Student: The target is the ribonuclease E inhibitor RraB, from the Rhizobium/Agrobacterium group, perhaps only one domain of it. Target sequence: MDDTFPDDEHGDVLRQMKEQGDDLSAPRDVDFSVVFPDEASAQSFIEIMKTHFDKIRYSKIETLEQPTWDVTATRFMIPSYREITQMEQLLGNAAAEFGGENDGWGCFSVIK
The binder is a nanobody. Starting sequence: QVQLQESGGGLVQAGGSLRLSCAASERFARAKVSGWFRQAPGREREFLAQIRRVSGSRYYAESVKDRTTISRDNAKNTVYLEMNNLNADDTGIYFCAATSLRYAENAEDFLYWGQGTQVTVSS

Predicted starting complex, target first:
């Protein structure tokens, strides 16, 4: 087991990326997802967060219960544990004000 | 300790239905995606269904989508798989899996796995 990363959900993702050959020192586009119960909440969240990211987009997701709105914010960055956890916390804290919640993060691998 | 634990397997008659449960321990209950896979002897693990924790968005393998339902009870930290109209080809070990990756498409994307529960379909 690679102990370089903490034993939590973000550390587990980074550990798996490294085990699959990802060069974690290379910057890349990192997508962060936040979901909201209504469009107005998603739009309000985007307005306060848009200066922190290179781009933000959203789409409506139909579900059996109620539709939700997925906001995906993209930033070109090195996916270090510290930077990922800080960004997830920033997004989560801002989202909570509008009834939203983090829904994961991800990026394409950078091999070599 | 046990990350994910499947239950509800066993012997089922052809034409019948199964309902499997997957209980997540506290830490793993917050995973962003939960899914179900199965594996017949000598075959590769086959994706069946997945559900996103927060949005509730669901995705099914085309081969089973007409008779399969994945659902989640967040209060109980439990994910369910229901499959109807079973036949002998549905015999195998059914695995619950979870991940916090945003883009979960293959078994390799799932970080956490249960031990599996045997389902045997008799004629």
How does this starting design sit on RraB?

Tutor: Number each chain sequentially from its first residue; these are not standard antibody numbers. In the model, all three CDR loops touch a target surface rich in acidic residues. In CDR1, R27 forms salt bridges with the target's D7 and D12, and K32 lies against D103 and G104. In CDR2, R52 pairs with D103, R53 with E101 and R58 with E65, while V54 nestles against V35 and E101. In CDR3, R102 reaches D70 and T72 on the target's strands, Y103 hydrogen-bonds to D31, and L101 and L111 cover the greasy V13 on a helix. Poses and binding effects alike are computed, judged by a model's own rating of the interface, and nothing here is measured in a laboratory.

Student: Start with CDR2. What does the swap R to V at position 58 do?

Tutor: This mutant comes out level with the incumbent in the prediction, so the starting design stays. The binder's R58 lies along the target's L64 and forms a salt bridge with E65; V58 has no steady contact with the target. Valine is too short and uncharged to replace that pairing, yet the loss costs nothing visible here, which suggests that the salt bridge contributes little in this version of the loop.

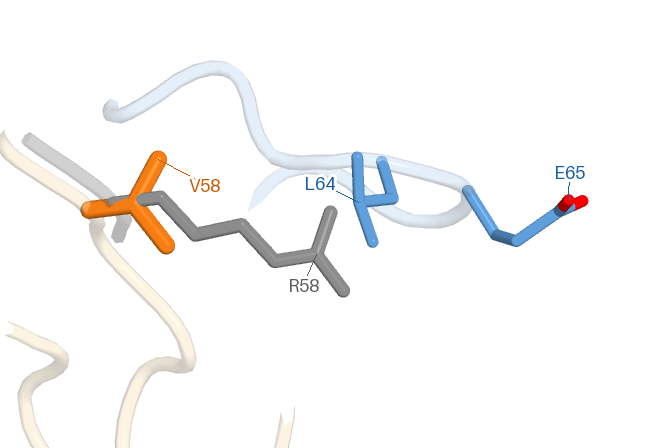
R to V at position 58, with the old side chain in gray, the new one in orange, and the target's L64 and E65 in blue. Only one of the repeated predictions is pictured each time, with dashes for its possible hydrogen bonds; a bond that most other predictions lack is treated as absent in the text.

Student: Now CDR3: R to S at position 102?

Tutor: That one falls far behind in the prediction, and the incumbent keeps R102. The arginine sits among the target's strands, with a salt bridge to D70, a hydrogen bond to T72, and contact with S33 and W105. Its backbone also hydrogen-bonds to the backbone of W105. With serine, the model cannot settle on a binding pose, so there are no new contacts to compare. A likely reason is that serine is short and neutral, and cannot reach or balance the charge of D70.

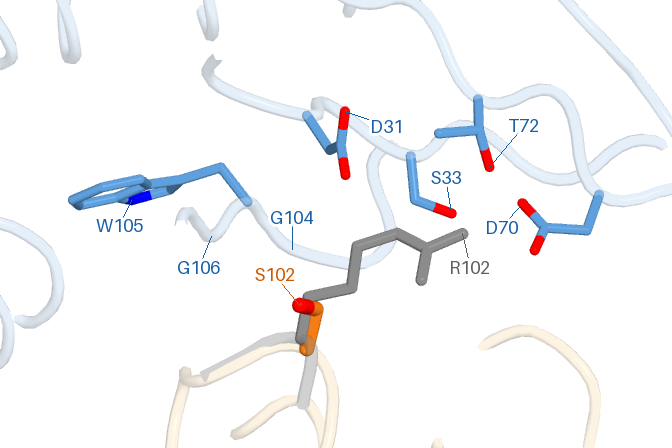
R to S at position 102, laid onto the earlier design's pose, with the target's D31, S33, D70, T72, G104, W105 and G106.

Student: And V to W at position 54, back in CDR2?

Tutor: It is expected to reduce affinity by a large margin, so V54 stays. Valine rests against the target's V35 and E101. The tryptophan mutant gives no pose the model trusts, so its contacts can't be read. Size is the plausible culprit: tryptophan is far bulkier than valine, and this spot may not have room for it.

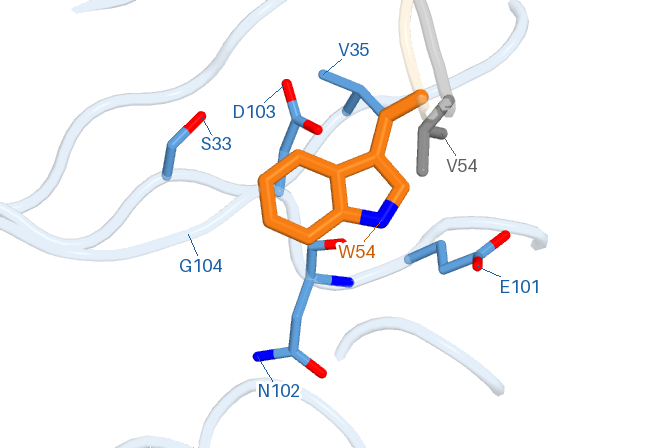
V to W at position 54, laid onto the earlier design's pose, with the target's S33, V35, E101, N102, D103 and G104.

Student: In CDR1, what about R to K at position 27?

Tutor: The two are level in the prediction, and the incumbent is unchanged. R27 has salt bridges with the target's D7 and D12, a side-chain hydrogen bond to the backbone of D7, and contact with D7 and D8. K27 keeps both salt bridges and drops the rest. It seems that positive charge is what matters most here, and lysine supplies it as well as arginine does.

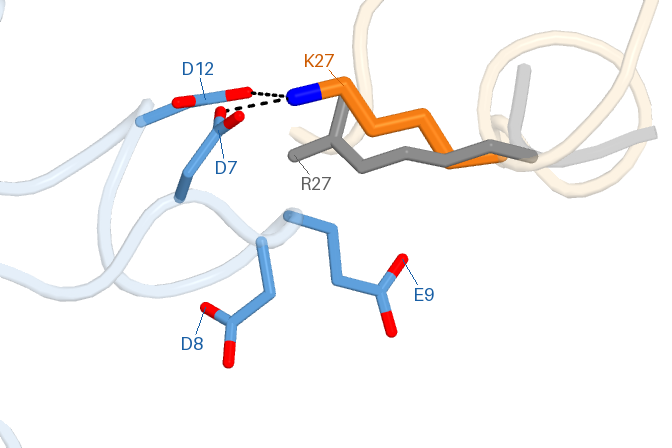
R to K at position 27, with the target's D7, D8, E9 and D12.

Student: S to E at position 57, in CDR2?

Tutor: This mutant comes out ahead in the prediction, and it becomes the new incumbent. S57 only grazes the target's I61 and T63, whereas E57 lies against I61. Nearby, V54 now also meets D103, and the backbone of S55 hydrogen-bonds to T68, but R58 loses its salt bridge with E65. The longer side chain plausibly covers more of I61. Still, an added negative charge is not an obvious fit for such an acidic surface, and the contacts explain the gain only in part.

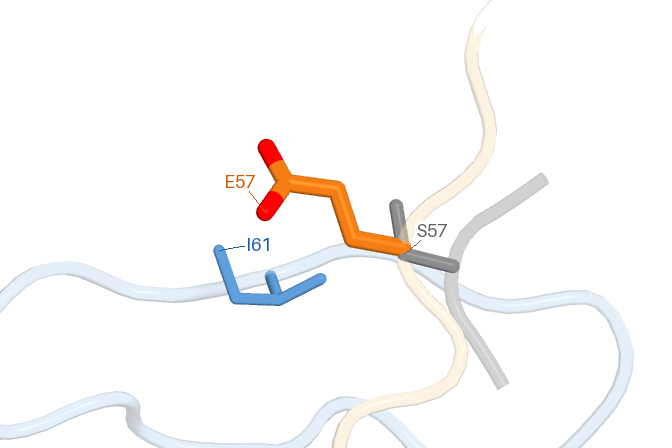
S to E at position 57, with the target's I61.

Student: With E57 in place, how does S to V at position 100 fare?

Tutor: It drops far behind the incumbent in the prediction, so S100 remains. The contacts don't account for this. S100 touches the target's E9, and V100 does the same while adding V13, which looks like a gain on paper. One cautious inference is that valine gives up the hydroxyl, which can hydrogen-bond to E9 as it does in the starting model, and leaves a greasy group beside a charged one.

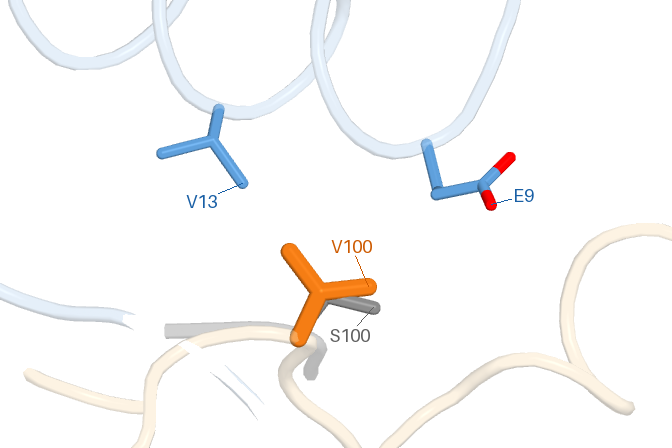
S to V at position 100, with the target's E9 and V13.

Student: R to K at position 52 keeps the charge. What happens?

Tutor: The mutant is expected to reduce affinity strongly, and R52 stays. The arginine has both a salt bridge with the target's D103 and a side-chain hydrogen bond to that residue's backbone; K52 hardly meets D103 at all. Around it, V54 loses D103, and S55 loses its contact with V35 and its backbone hydrogen bond to T68, though R58 regains its salt bridge with E65. Charge alone is apparently not enough here, perhaps because arginine can make more hydrogen bonds than lysine.

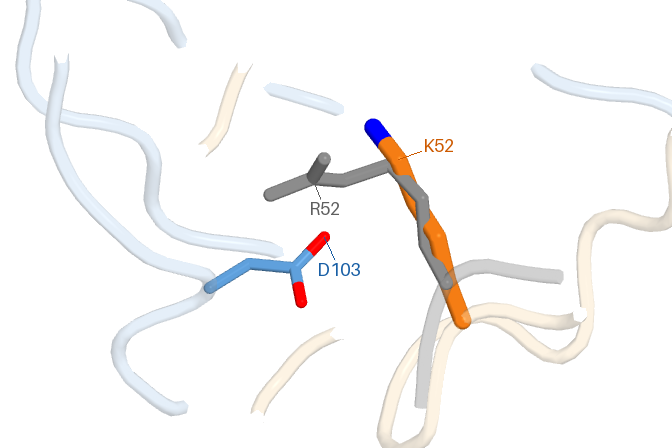
R to K at position 52, with the target's D103.

Student: The same swap, R to K, at position 102?

Tutor: Here the prediction sees no real difference, and the incumbent keeps its arginine. K102 retains the salt bridge with the target's D70, the hydrogen bond to T72 and the backbone pairing with W105. It also touches D31 and S33, with a hydrogen bond to S33. Elsewhere, R27 loses its salt bridge with D7. Lysine is long and positive too, so it can plausibly do the same job, unlike the short, neutral serine.

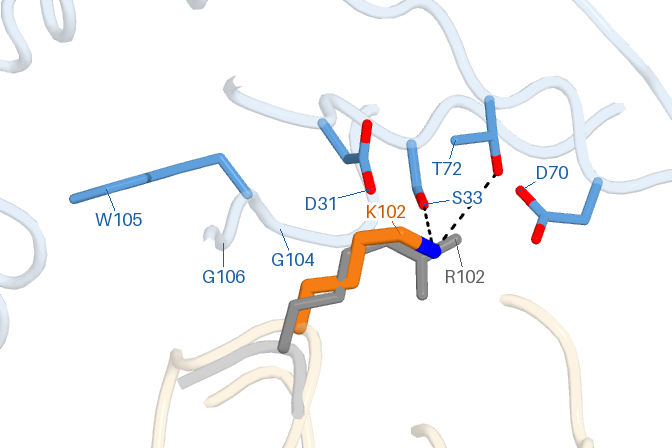
R to K at position 102, with the target's D31, S33, D70, T72, G104, W105 and G106.

Student: Back to position 52, this time R to Q?

Tutor: This swap leaves the mutant far behind in the prediction, and R52 is kept. The model finds no pose it can stand behind, so what Q52 would touch is unknown. Glutamine is polar but uncharged, so it cannot form the salt bridge that R52 makes with the target's D103, which may well be the cause.

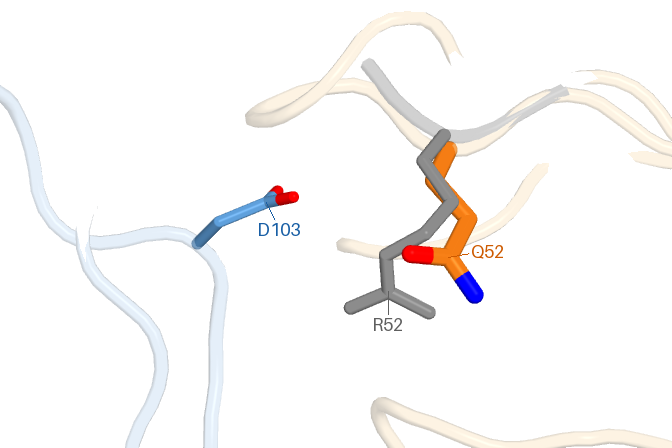
R to Q at position 52, laid onto the earlier design's pose, with the target's D103.

Student: What about G to L at position 56, next to E57?

Tutor: It comes out ahead in the prediction, so the incumbent now carries both L56 and E57. Glycine has no side chain and merely brushes the target's T63; L56 lies over T63 and E65. The backbones of V54 and S55 gain hydrogen bonds to D103, and R58 recovers its salt bridge with E65, while R27 loses the one with D7. The simplest inference is that leucine fills space that glycine leaves empty.

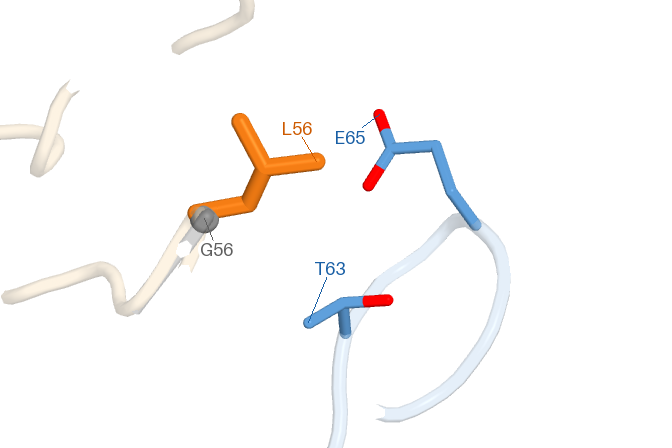
G to L at position 56, with the target's T63 and E65.

Student: In CDR3, D to L at position 109?

Tutor: No meaningful change is predicted, and D109 stays in the incumbent. The aspartate has only a fleeting contact with the target's Q16, and L109 has no lasting one. Other contacts shift: R52 gains a hydrogen bond to S33 and a salt bridge with D70, while K32 loses its salt bridge with E9. A side chain this far out of the interface probably has little say in binding.

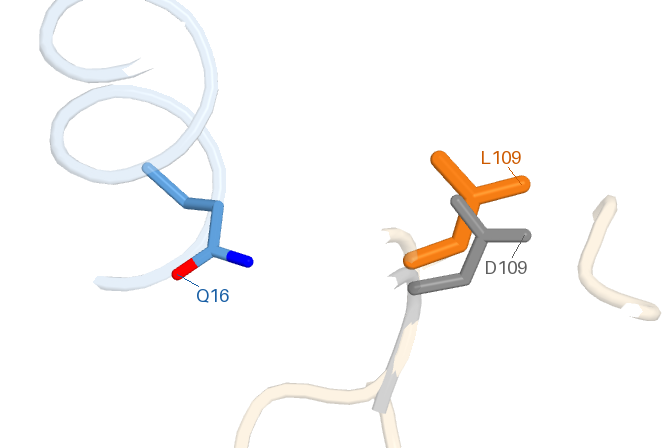
D to L at position 109, with the target's Q16.

Student: Does L56 alter the picture for R to Q at position 52?

Tutor: It doesn't; the mutant is again far behind in the prediction, and the incumbent holds on to R52. This time there is a pose to read. Q52 only skims the target's D103, losing both the salt bridge and the hydrogen bond to its backbone. R27 regains D7 and R53 pairs with E101, yet these new salt bridges don't make up for it. The missing positive charge remains the likeliest reason.

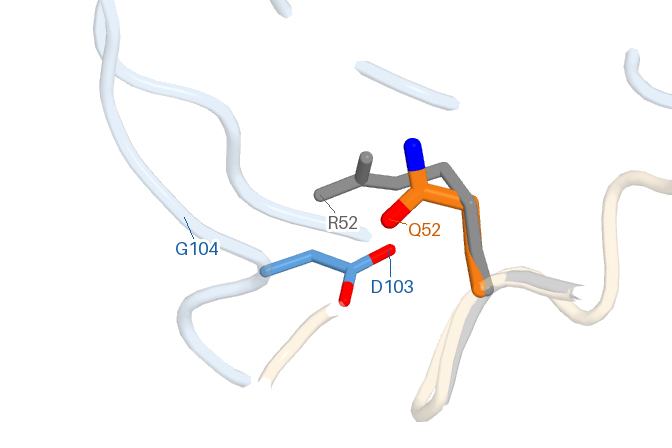
R to Q at position 52, in the design carrying L56 and E57, with the target's D103 and G104.

Student: V to N at position 54 is closer in size than tryptophan. How does it do?

Tutor: It too is expected to reduce affinity greatly, so V54 stays. Asparagine keeps its contact with the target's E101 and D103 and the backbone hydrogen bond to D103, and its side chain adds a hydrogen bond to the backbone of N102. What it loses is V35. A polar side chain is probably a poor partner for that greasy residue, though so large a drop is more than this one contact clearly explains. Further away, E108 loses its backbone hydrogen bond to Q16.

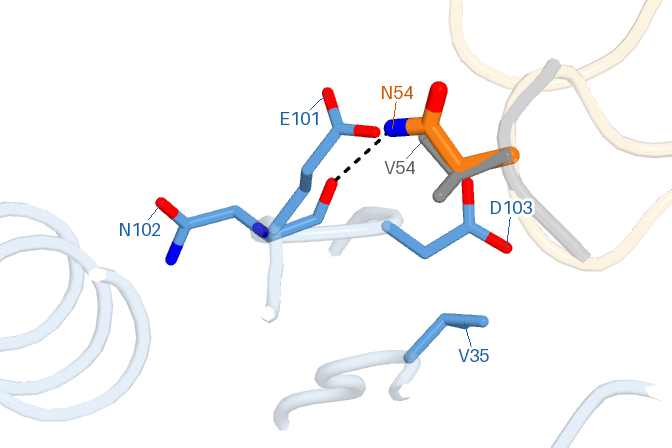
V to N at position 54, with the target's V35, E101, N102 and D103.

Student: And R to K at position 102, now that L56 is there?

Tutor: The mutant is level with the incumbent once more, and R102 is retained. K102 keeps the salt bridge with the target's D70, the backbone pairing with W105, and its contact with D31 and S33. Only the hydrogen bond to T72 goes. The likely reading is that a long, positive side chain reaching D70 matters more than that single hydrogen bond.

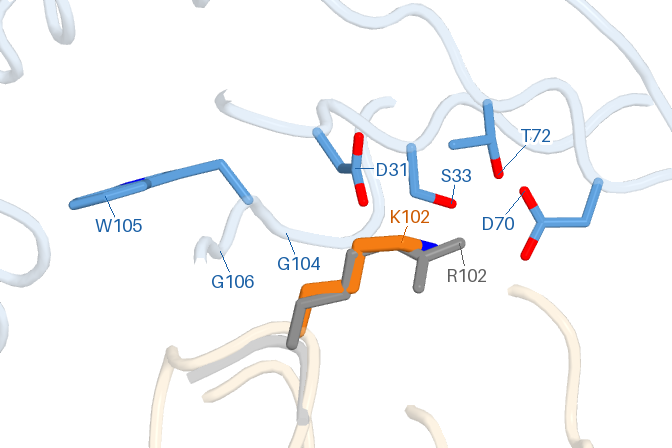
R to K at position 102, in the design carrying L56 and E57, with the target's D31, S33, D70, T72, G104, W105 and G106.

Student: Position 58 again: R to H?

Tutor: This one comes out behind in the prediction, plainly but not drastically, and R58 stays. The arginine runs along the target's L64 and pairs with E65, while H58 just glances off E62 and L64. L56 also loses its contact with E65, and L111 its contact with V13, despite a new salt bridge between R53 and E101. Histidine is shorter and usually mostly uncharged, so it is probably a weak partner for E65.

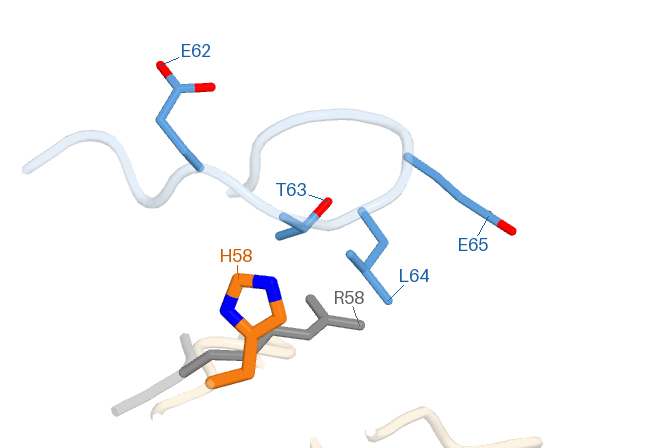
R to H at position 58, with the target's E62, T63, L64 and E65.

Student: And R to Y at the same position?

Tutor: It is likewise expected to reduce affinity, again plainly, so the incumbent is unchanged. Y58 lies against the target's T63 and L64 but has no salt bridge with E65. L56 loses E65 as well, and V54 and S55 lose their backbone hydrogen bonds to D103, although R53 gains E101. The aromatic ring finds a surface to rest on, but seemingly can't replace the positive charge. Valine at this position cost nothing in the starting design, so the value of R58 may depend on its neighbors L56 and E57.

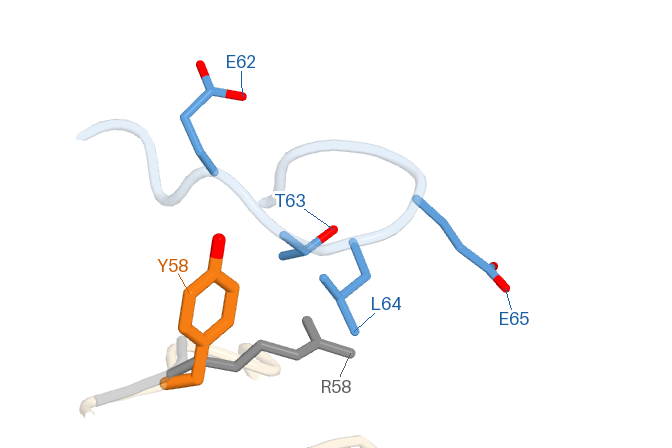
R to Y at position 58, with the target's E62, T63, L64 and E65.

Student: Which design stands as the overall best?

Tutor: The one carrying G to L at position 56 and S to E at position 57. It comes out far ahead of the starting design in the prediction, with moderate confidence in the modelled interface. Whether it really binds is unknown. Its sequence: QVQLQESGGGLVQAGGSLRLSCAASERFARAKVSGWFRQAPGREREFLAQIRRVSLERYYAESVKDRTTISRDNAKNTVYLEMNNLNADDTGIYFCAATSLRYAENAEDFLYWGQGTQVTVSS

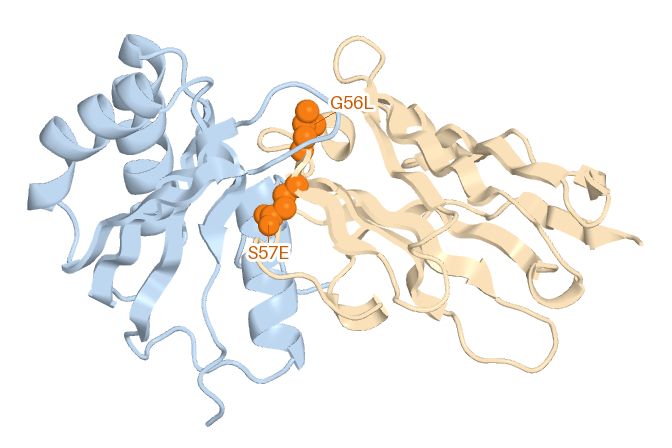
The whole complex, with the target in pale blue, the binder in pale orange, and the side chains that differ from the start as orange spheres.

Student: So what does this target want from a binder?

Tutor: The predictions favor positive side chains set against RraB's acidic residues, with small or greasy ones in between. Position 52 is the strictest: it wants arginine facing D103, and neither lysine nor glutamine will do. Position 102 needs a long, positive side chain to reach D70, and arginine or lysine serves. Position 27 also accepts either, opposite D7 and D12.

Position 54 favors valine beside V35; bulky tryptophan and polar asparagine both do badly. Position 56 gains from leucine over T63 and E65. Position 57 gains from glutamate near I61, but the reason is unclear, and its charge lies close to D70, so it is no license to add acids elsewhere. Position 58 favors arginine next to L56 and E57, facing E65, though valine was tolerated before those two were present. Position 100 prefers serine to valine by E9, for reasons the contacts don't settle, and position 109 seems to matter little.

L101, Y103, L111 and Y112 also touch the target, but no swap tests them, so their importance is open. Above all, avoid giving up the positive charges that face D103 and D70, and don't judge a swap by its new contacts alone: V100 and N54 each gain one and still fall far behind in the prediction.